The target is a cyclophilin-like fold protein from an unclassified Campylobacter.

Target sequence: MRVFKLFFAVILGINLAFGSEMRVEFSCENVRAVAVLGDTSAAKSFYENLPLELNLKDYAGREKIADLPVRLNFAGDPSSDGKVGDLGYFSPWGNLVLYYKPQPYYEGVINLGKFESGFDEIIKCERVLIQKAD

Starting minibinder sequence: DELEEAAEKIRPLFERYAEERGLELEAREVQYGDVTAHAFGLFSERGVPFYIAFSDDWAEFGDGSFPIENEEVAERVRENLEELEEEIEEAL

Predicted complex (target, then binder):
Amino acid sequence: MRVFKLFFAVILGINLAFGSEMRVEFSCENVRAVAVLGDTSAAKSFYENLPLELNLKDYAGREKIADLPVRLNFAGDPSSDGKVGDLGYFSPWGNLVLYYKPQPYYEGVINLGKFESGFDEIIKCERVLIQKAD
Amino acid sequence: DELEEAAEKIRPLFERYAEERGLELEAREVQYGDVTAHAFGLFSERGVPFYIAFSDDWAEFGDGSFPIENEEVAERVRENLEELEEEIEEAL
């Protein structure tokens, strides 16, 4: 009885602290990466359109990009910079961006979130599956 | 076909505005599932202050989309470019 209550309380506390975040998993073969999405319209729109299977391409030796099969809803979202390990959306062309080099503020770029694990490995993949994660 | 005609009407409007403002026109076709859209953007070093993306039955400026008919696309683009120009003049 006491062990179950303590375990349940710890789990509930952990879940409440982390369960409000949208997490997504990128995967290819044996590689997994996890990104935590922000609270923007674009991040929610992206999350609601999962799962997706996308091709990653290199752009300019600074970032990986992937064409999306849908336009995201980014109403009210601010433009942003791109830090290493960020996940972004470039609204004019409707593509995802995975930044492995920093980019200063650029109108039209919207931050979706940030990778918390597996980033350096996942950017080497050519094709990724993206799905909701716990 | 009508989509290509609309795109060709839009191009010279964006080219003229780009030259007048020192912006760079970039254009491409983008694929959304089985739908092909045309996209035109006016690029600066600080971002894309103006773009359009459109297909047979929708167009988008900035963060929204709306139903369109292709014969109206060029007129709508002209109106939006003129509005942007007025906003820039007012900011100076």

Every structure and binding outcome here comes from computation, not from experiment.

## Mutant 1: V48P+P49V

V48P+P49V is predicted to bind far worse than the starting design, our first template. The binder's loop residue V48 rests against target F90 and P92 and shares a backbone hydrogen bond with target E107, which binder P49 only grazes. The mutant cannot be placed reliably on the target. Proline restricts the backbone and lacks an amide hydrogen, so moving it by one position may disrupt this pairing.

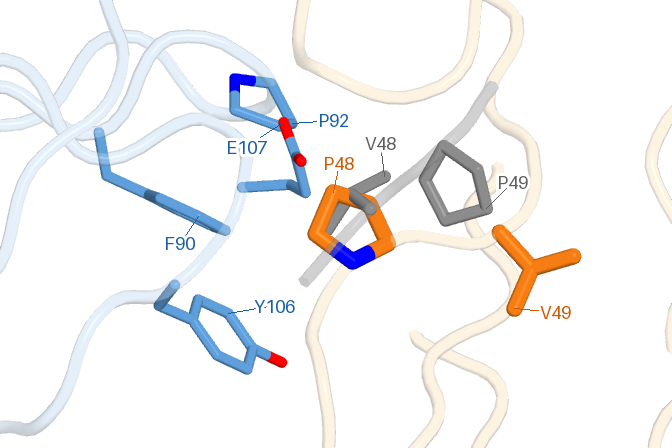
V48P+P49V beside target F90, P92, Y106 and E107, with old side chains gray, new ones orange and target residues blue. In every panel, a dashed line is a polar contact in that particular model; only those that persist from model to model count as bonds in the text.

## Mutant 2: F54I+I68P

The predicted effect of F54I+I68P is strongly negative. Neither binder strand position has a steady contact with the target, so contacts do not explain why no dependable complex emerges. Proline suits strands poorly, and the damage may be to the binder's own fold.

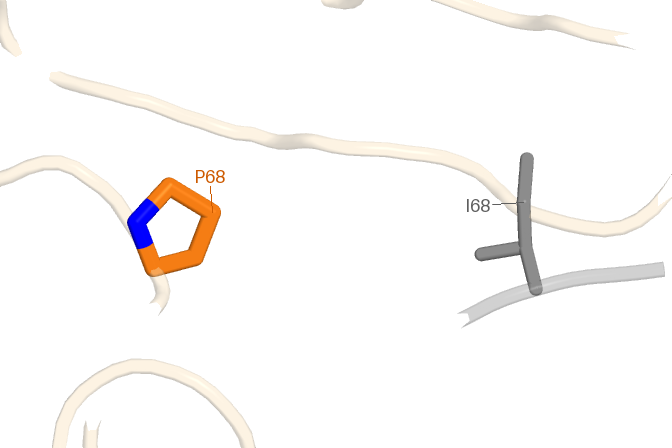
I68P, overlaid on the template's pose, with no target residue near enough to draw.

## Mutant 3: V30F+D63L

V30F+D63L is expected to be a much weaker binder. In the template, V30 on the first strand meets target W93, and loop residue D63 meets target F74. Adding hydrophobic surface beside aromatic rings can help, but here the binding mode becomes uncertain, and either substitution could be responsible.

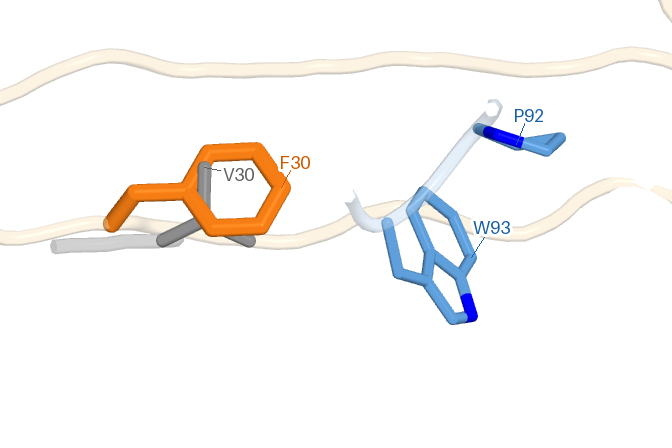
V30F, overlaid on the template's pose, near target P92 and W93.

## Mutant 4: G33L+R46G

G33L+R46G is far inferior by the score. Both binder loop residues originally form backbone-to-backbone hydrogen bonds, G33 with target P69 and R46 with target E107. The mutant has no trustworthy placement. Removing one glycine and adding another may change the loop shapes that support those bonds.

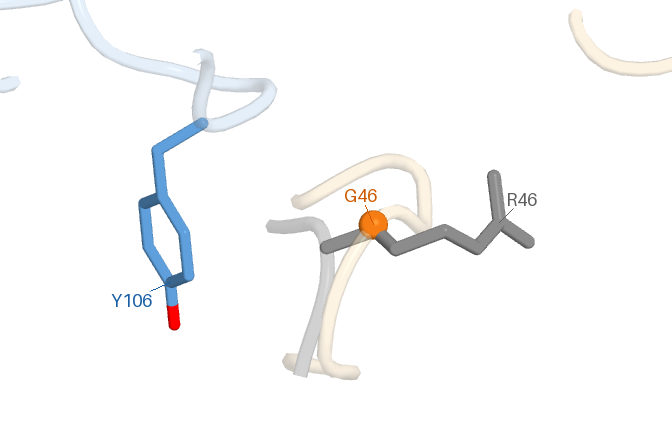
R46G, overlaid on the template's pose, near target Y106.

## Mutant 5: A39F+D63I

A39F+D63I is predicted to impair binding severely. The template's small A39, on the second strand, lies against target W93, while its D63 touches target F74. Phenylalanine may crowd the tryptophan, although the uncertain pose and the second substitution leave this unproven.

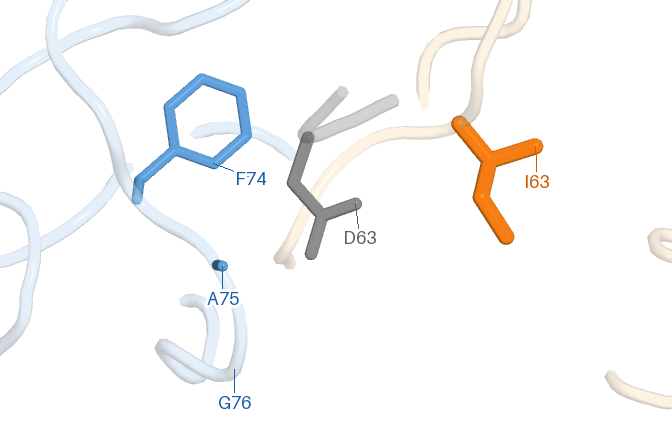
D63I, overlaid on the template's pose, near target F74, A75 and G76.

## Mutant 6: Y51S+D63M

With Y51S+D63M, the design is predicted to bind much worse. Binder Y51, on the third strand, hydrogen-bonds to target R71 and leans on target P92. Serine is probably too short to do both, and methionine also changes the binder's contact point with target F74. No reliable complex is found.

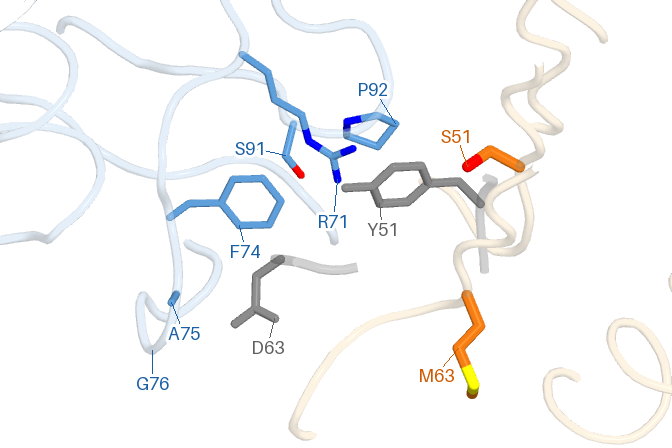
Y51S+D63M with target residues including R71, F74, S91 and P92.

## Mutant 7: V48P+R76E

For V48P+R76E, the predicted effect is again strongly negative. Binder R76, in the second helix, has no steady target contact, whereas binder V48 engages target F90, P92 and E107. Both mutants carrying V48P lack a credible pose, which casts suspicion on the proline without isolating it.

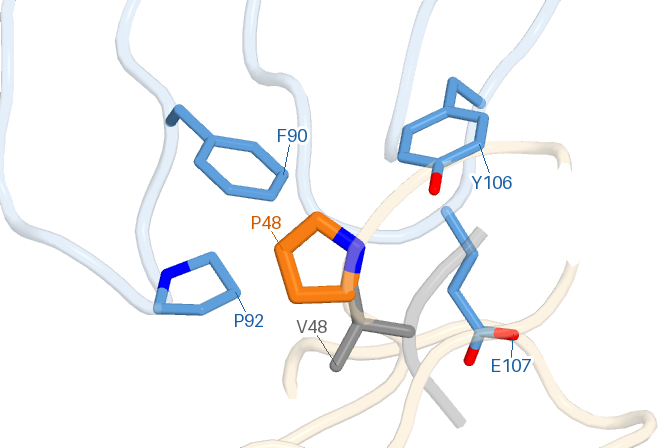
V48P, overlaid on the template's pose, near target F90, P92, Y106 and E107.

## Mutant 8: A39E+E45D

A39E+E45D is expected to be a far weaker binder. The template's loop residue E45 only brushes target Y106, but its A39 sits directly against target W93. A larger, charged side chain may fit poorly there, though the mutant's placement is too uncertain to show this.

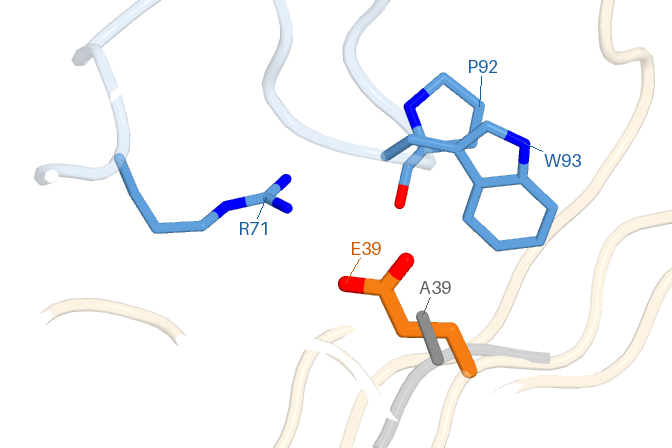
A39E, overlaid on the template's pose, near target R71, P92 and W93.

## Mutant 9: E60I+D63V

E60I+D63V is predicted to impair binding greatly. Binder E60, on the fourth strand, lies along target R71 and forms a salt bridge that isoleucine cannot make. Losing it may explain the absence of a convincing complex, but replacing binder D63 beside target F74 could also contribute.

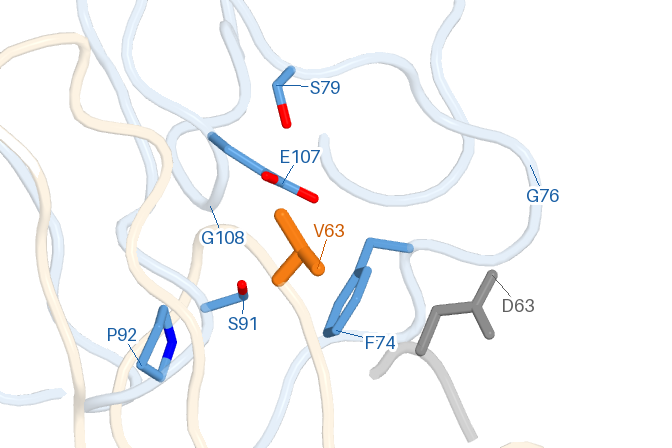
D63V, overlaid on the template's pose, with target residues including F74, S91 and P92.

## Mutant 10: V30K+R76E

V30K+R76E is predicted to bind far better and becomes the template. Like the valine before it, binder K30 contacts target W93, but it adds a salt bridge to target D67. Lysine suits such a site, with a hydrocarbon stem for the ring and a positive tip for the carboxylate. The gain comes despite loss of the contact between binder D63 and target F74. Binder position 76 still has no steady target contact, so V30K is the likelier cause, although it is not tested alone.

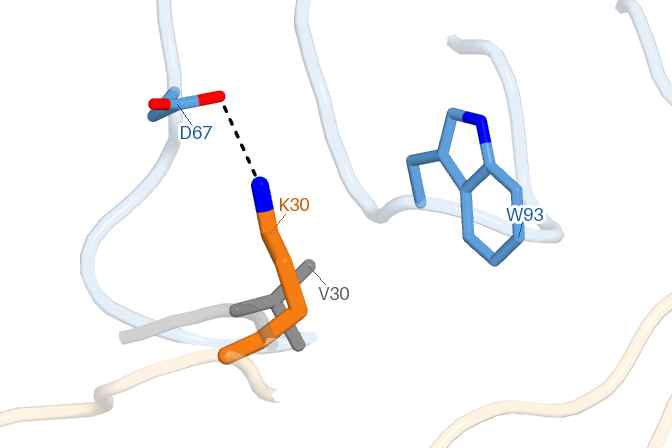
V30K with target D67 and W93.

## Mutant 11: G41A+V77I

G41A+V77I is superior by the score, and both substitutions join the template. On the binder's second strand, G41 hardly reaches target W93, whereas alanine's methyl group settles against it, plausibly filling a small gap. Binder helix position 77 has no steady target contact before or after, but an indirect contribution is possible. The backbone hydrogen bond from binder S44 to target Y106 is lost.

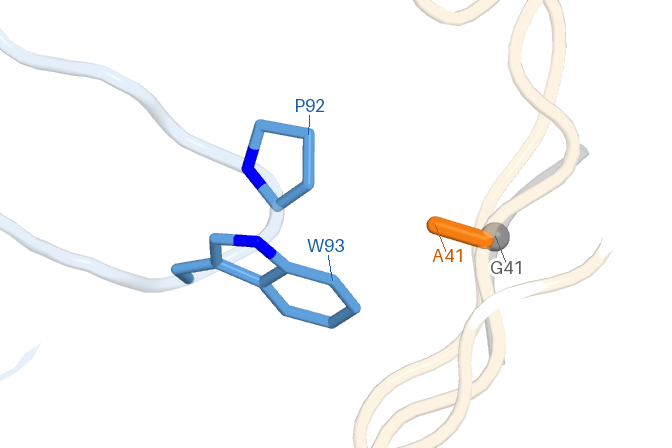
G41A with target P92 and W93.

## Mutant 12: E45W+Y51Q

E45W+Y51Q is expected to be a much weaker binder and is set aside. In the current template, Y51 rests against target S91 and P92, while E45 just skims target Y106. The mutant cannot be positioned with confidence. Glutamine may fail to replace the ring's broad surface, or tryptophan may disturb the loop.

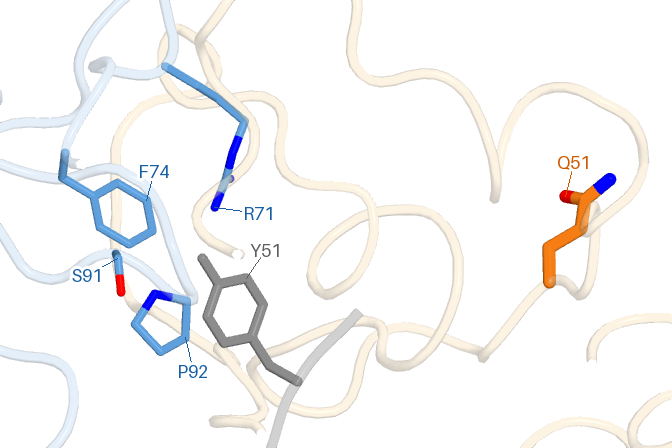
Y51Q, overlaid on the template's pose, near target R71, F74, S91 and P92.

## Mutant 13: A27S+P67Y

A27S+P67Y is predicted to improve binding and is carried forward. Binder position 27, on the first strand, only grazes target W93 as either residue, and binder position 67 has no steady target contact in either form. The contacts therefore do not explain the gain. Removing a proline from the fifth strand might steady the binder's sheet.

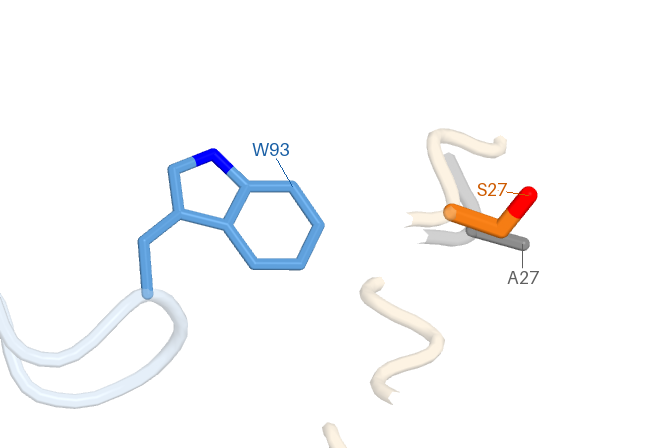
A27S with target W93.

## Mutant 14: E60D+D63H

E60D+D63H is far inferior to the new template by the score. Binder D60 keeps the salt bridge to target R71 but loses the contact that the longer glutamate makes with target F74. Binder D63 only brushes that ring, and histidine makes no steady contact. Binder K30 also loses its close fit against target D67. Charge alone may be insufficient at position 60, though the two substitutions cannot be separated.

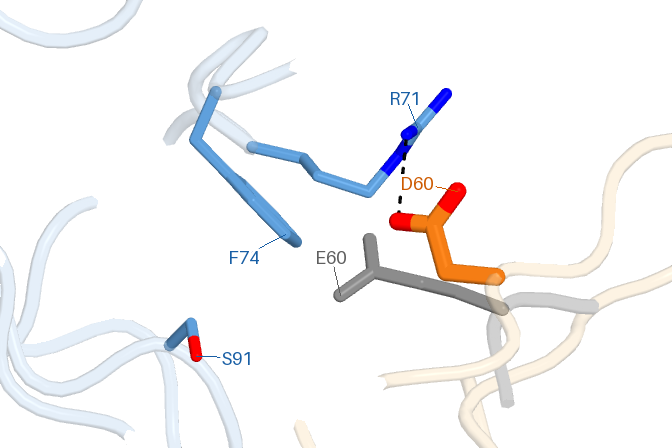
E60D with target R71, F74 and S91.

## Mutant 15: R46L+W58D

The predicted effect of R46L+W58D is sharply negative. In the template, R46 pairs its backbone with target E107, and W58 on the fourth strand lies against target R71. Aspartate might seem a natural partner for arginine, but it gives up tryptophan's wide, flat face. With no dependable pose, either that loss or the loop change could be the cause.

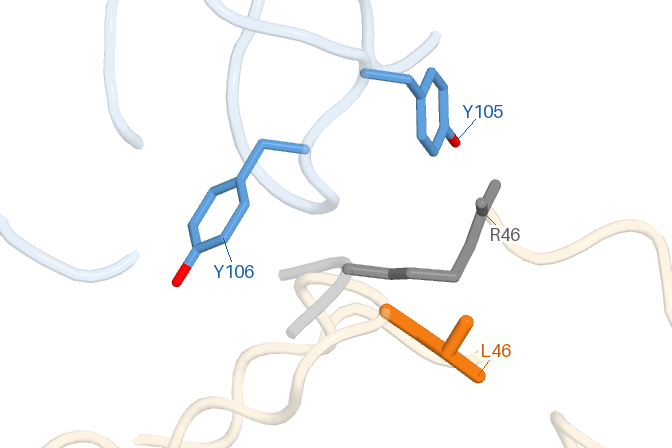
R46L with target Y105 and Y106.

## Mutant 16: G47Y+Y51N

G47Y+Y51N is predicted to bind far worse, leaving the template unchanged. Binder G47 lightly touches target Y106 and E107, while binder Y51 hydrogen-bonds to target S91 and lies across it and P92. The mutant's binding mode is unresolved. A smaller residue at position 51 again accompanies a large loss, although replacing the loop glycine may also strain the backbone.

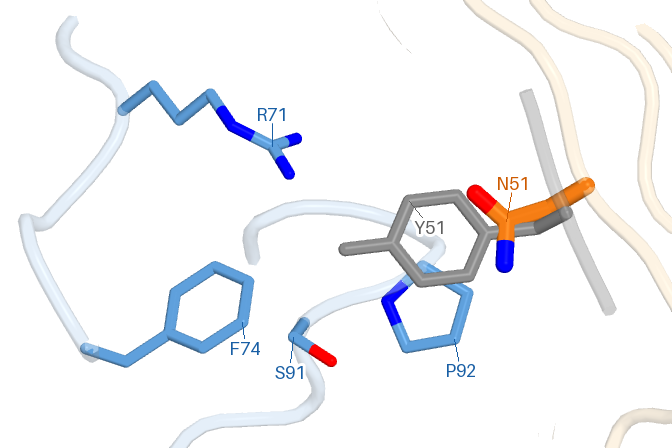
Y51N with target R71, F74, S91 and P92.

## The resulting design

The best design is mutant 13, which carries A27S+V30K+G41A+P67Y+R76E+V77I. It is predicted to bind far better than the start, and its interface is modelled with confidence.

Final sequence: DELEEAAEKIRPLFERYAEERGLELESREKQYGDVTAHAFALFSERGVPFYIAFSDDWAEFGDGSFYIENEEVAEEIRENLEELEEEIEEAL

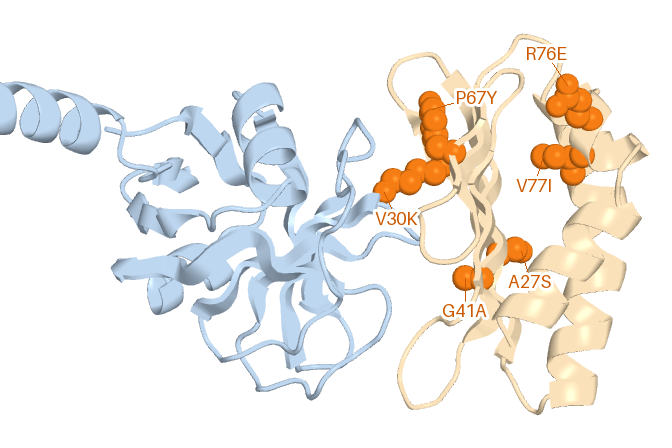
The whole final complex, with the target pale blue, the binder pale orange and side chains that differ from the start as orange spheres.

## What this target wants

The predictions favor surrounding target W93 with binder E26, R28, A39, A41 and F43, with small side chains at 39 and 41. At binder position 30 they favor lysine, which forms a salt bridge with target D67 and hydrogen-bonds to the backbone of target W93 and G94.

Around target R71, the favored arrangement combines the binder's aromatic Y32 and W58 with E60, an acid long enough to reach target F74 as well. Binder Y51 supplies a ring and a hydrogen bond at target S91 and P92. Hydrophobic binder residues F43 and V48 cover target F90, while the backbones of binder R46 and V48 pair with target E107.

The warnings are less certain, because every substitution comes with a partner. The predictions disfavor designs with proline at binder position 48 or 68, phenylalanine at 30, a bulky or acidic residue at 39, smaller residues at 51, 58 or 60, or large replacements for the loop glycines 33 and 47. No mutant that replaces binder D63 is predicted to help. Overall, they favor keeping the aromatic contacts and backbone pairing intact while adding a close fit at target W93 and a positive charge opposite target D67.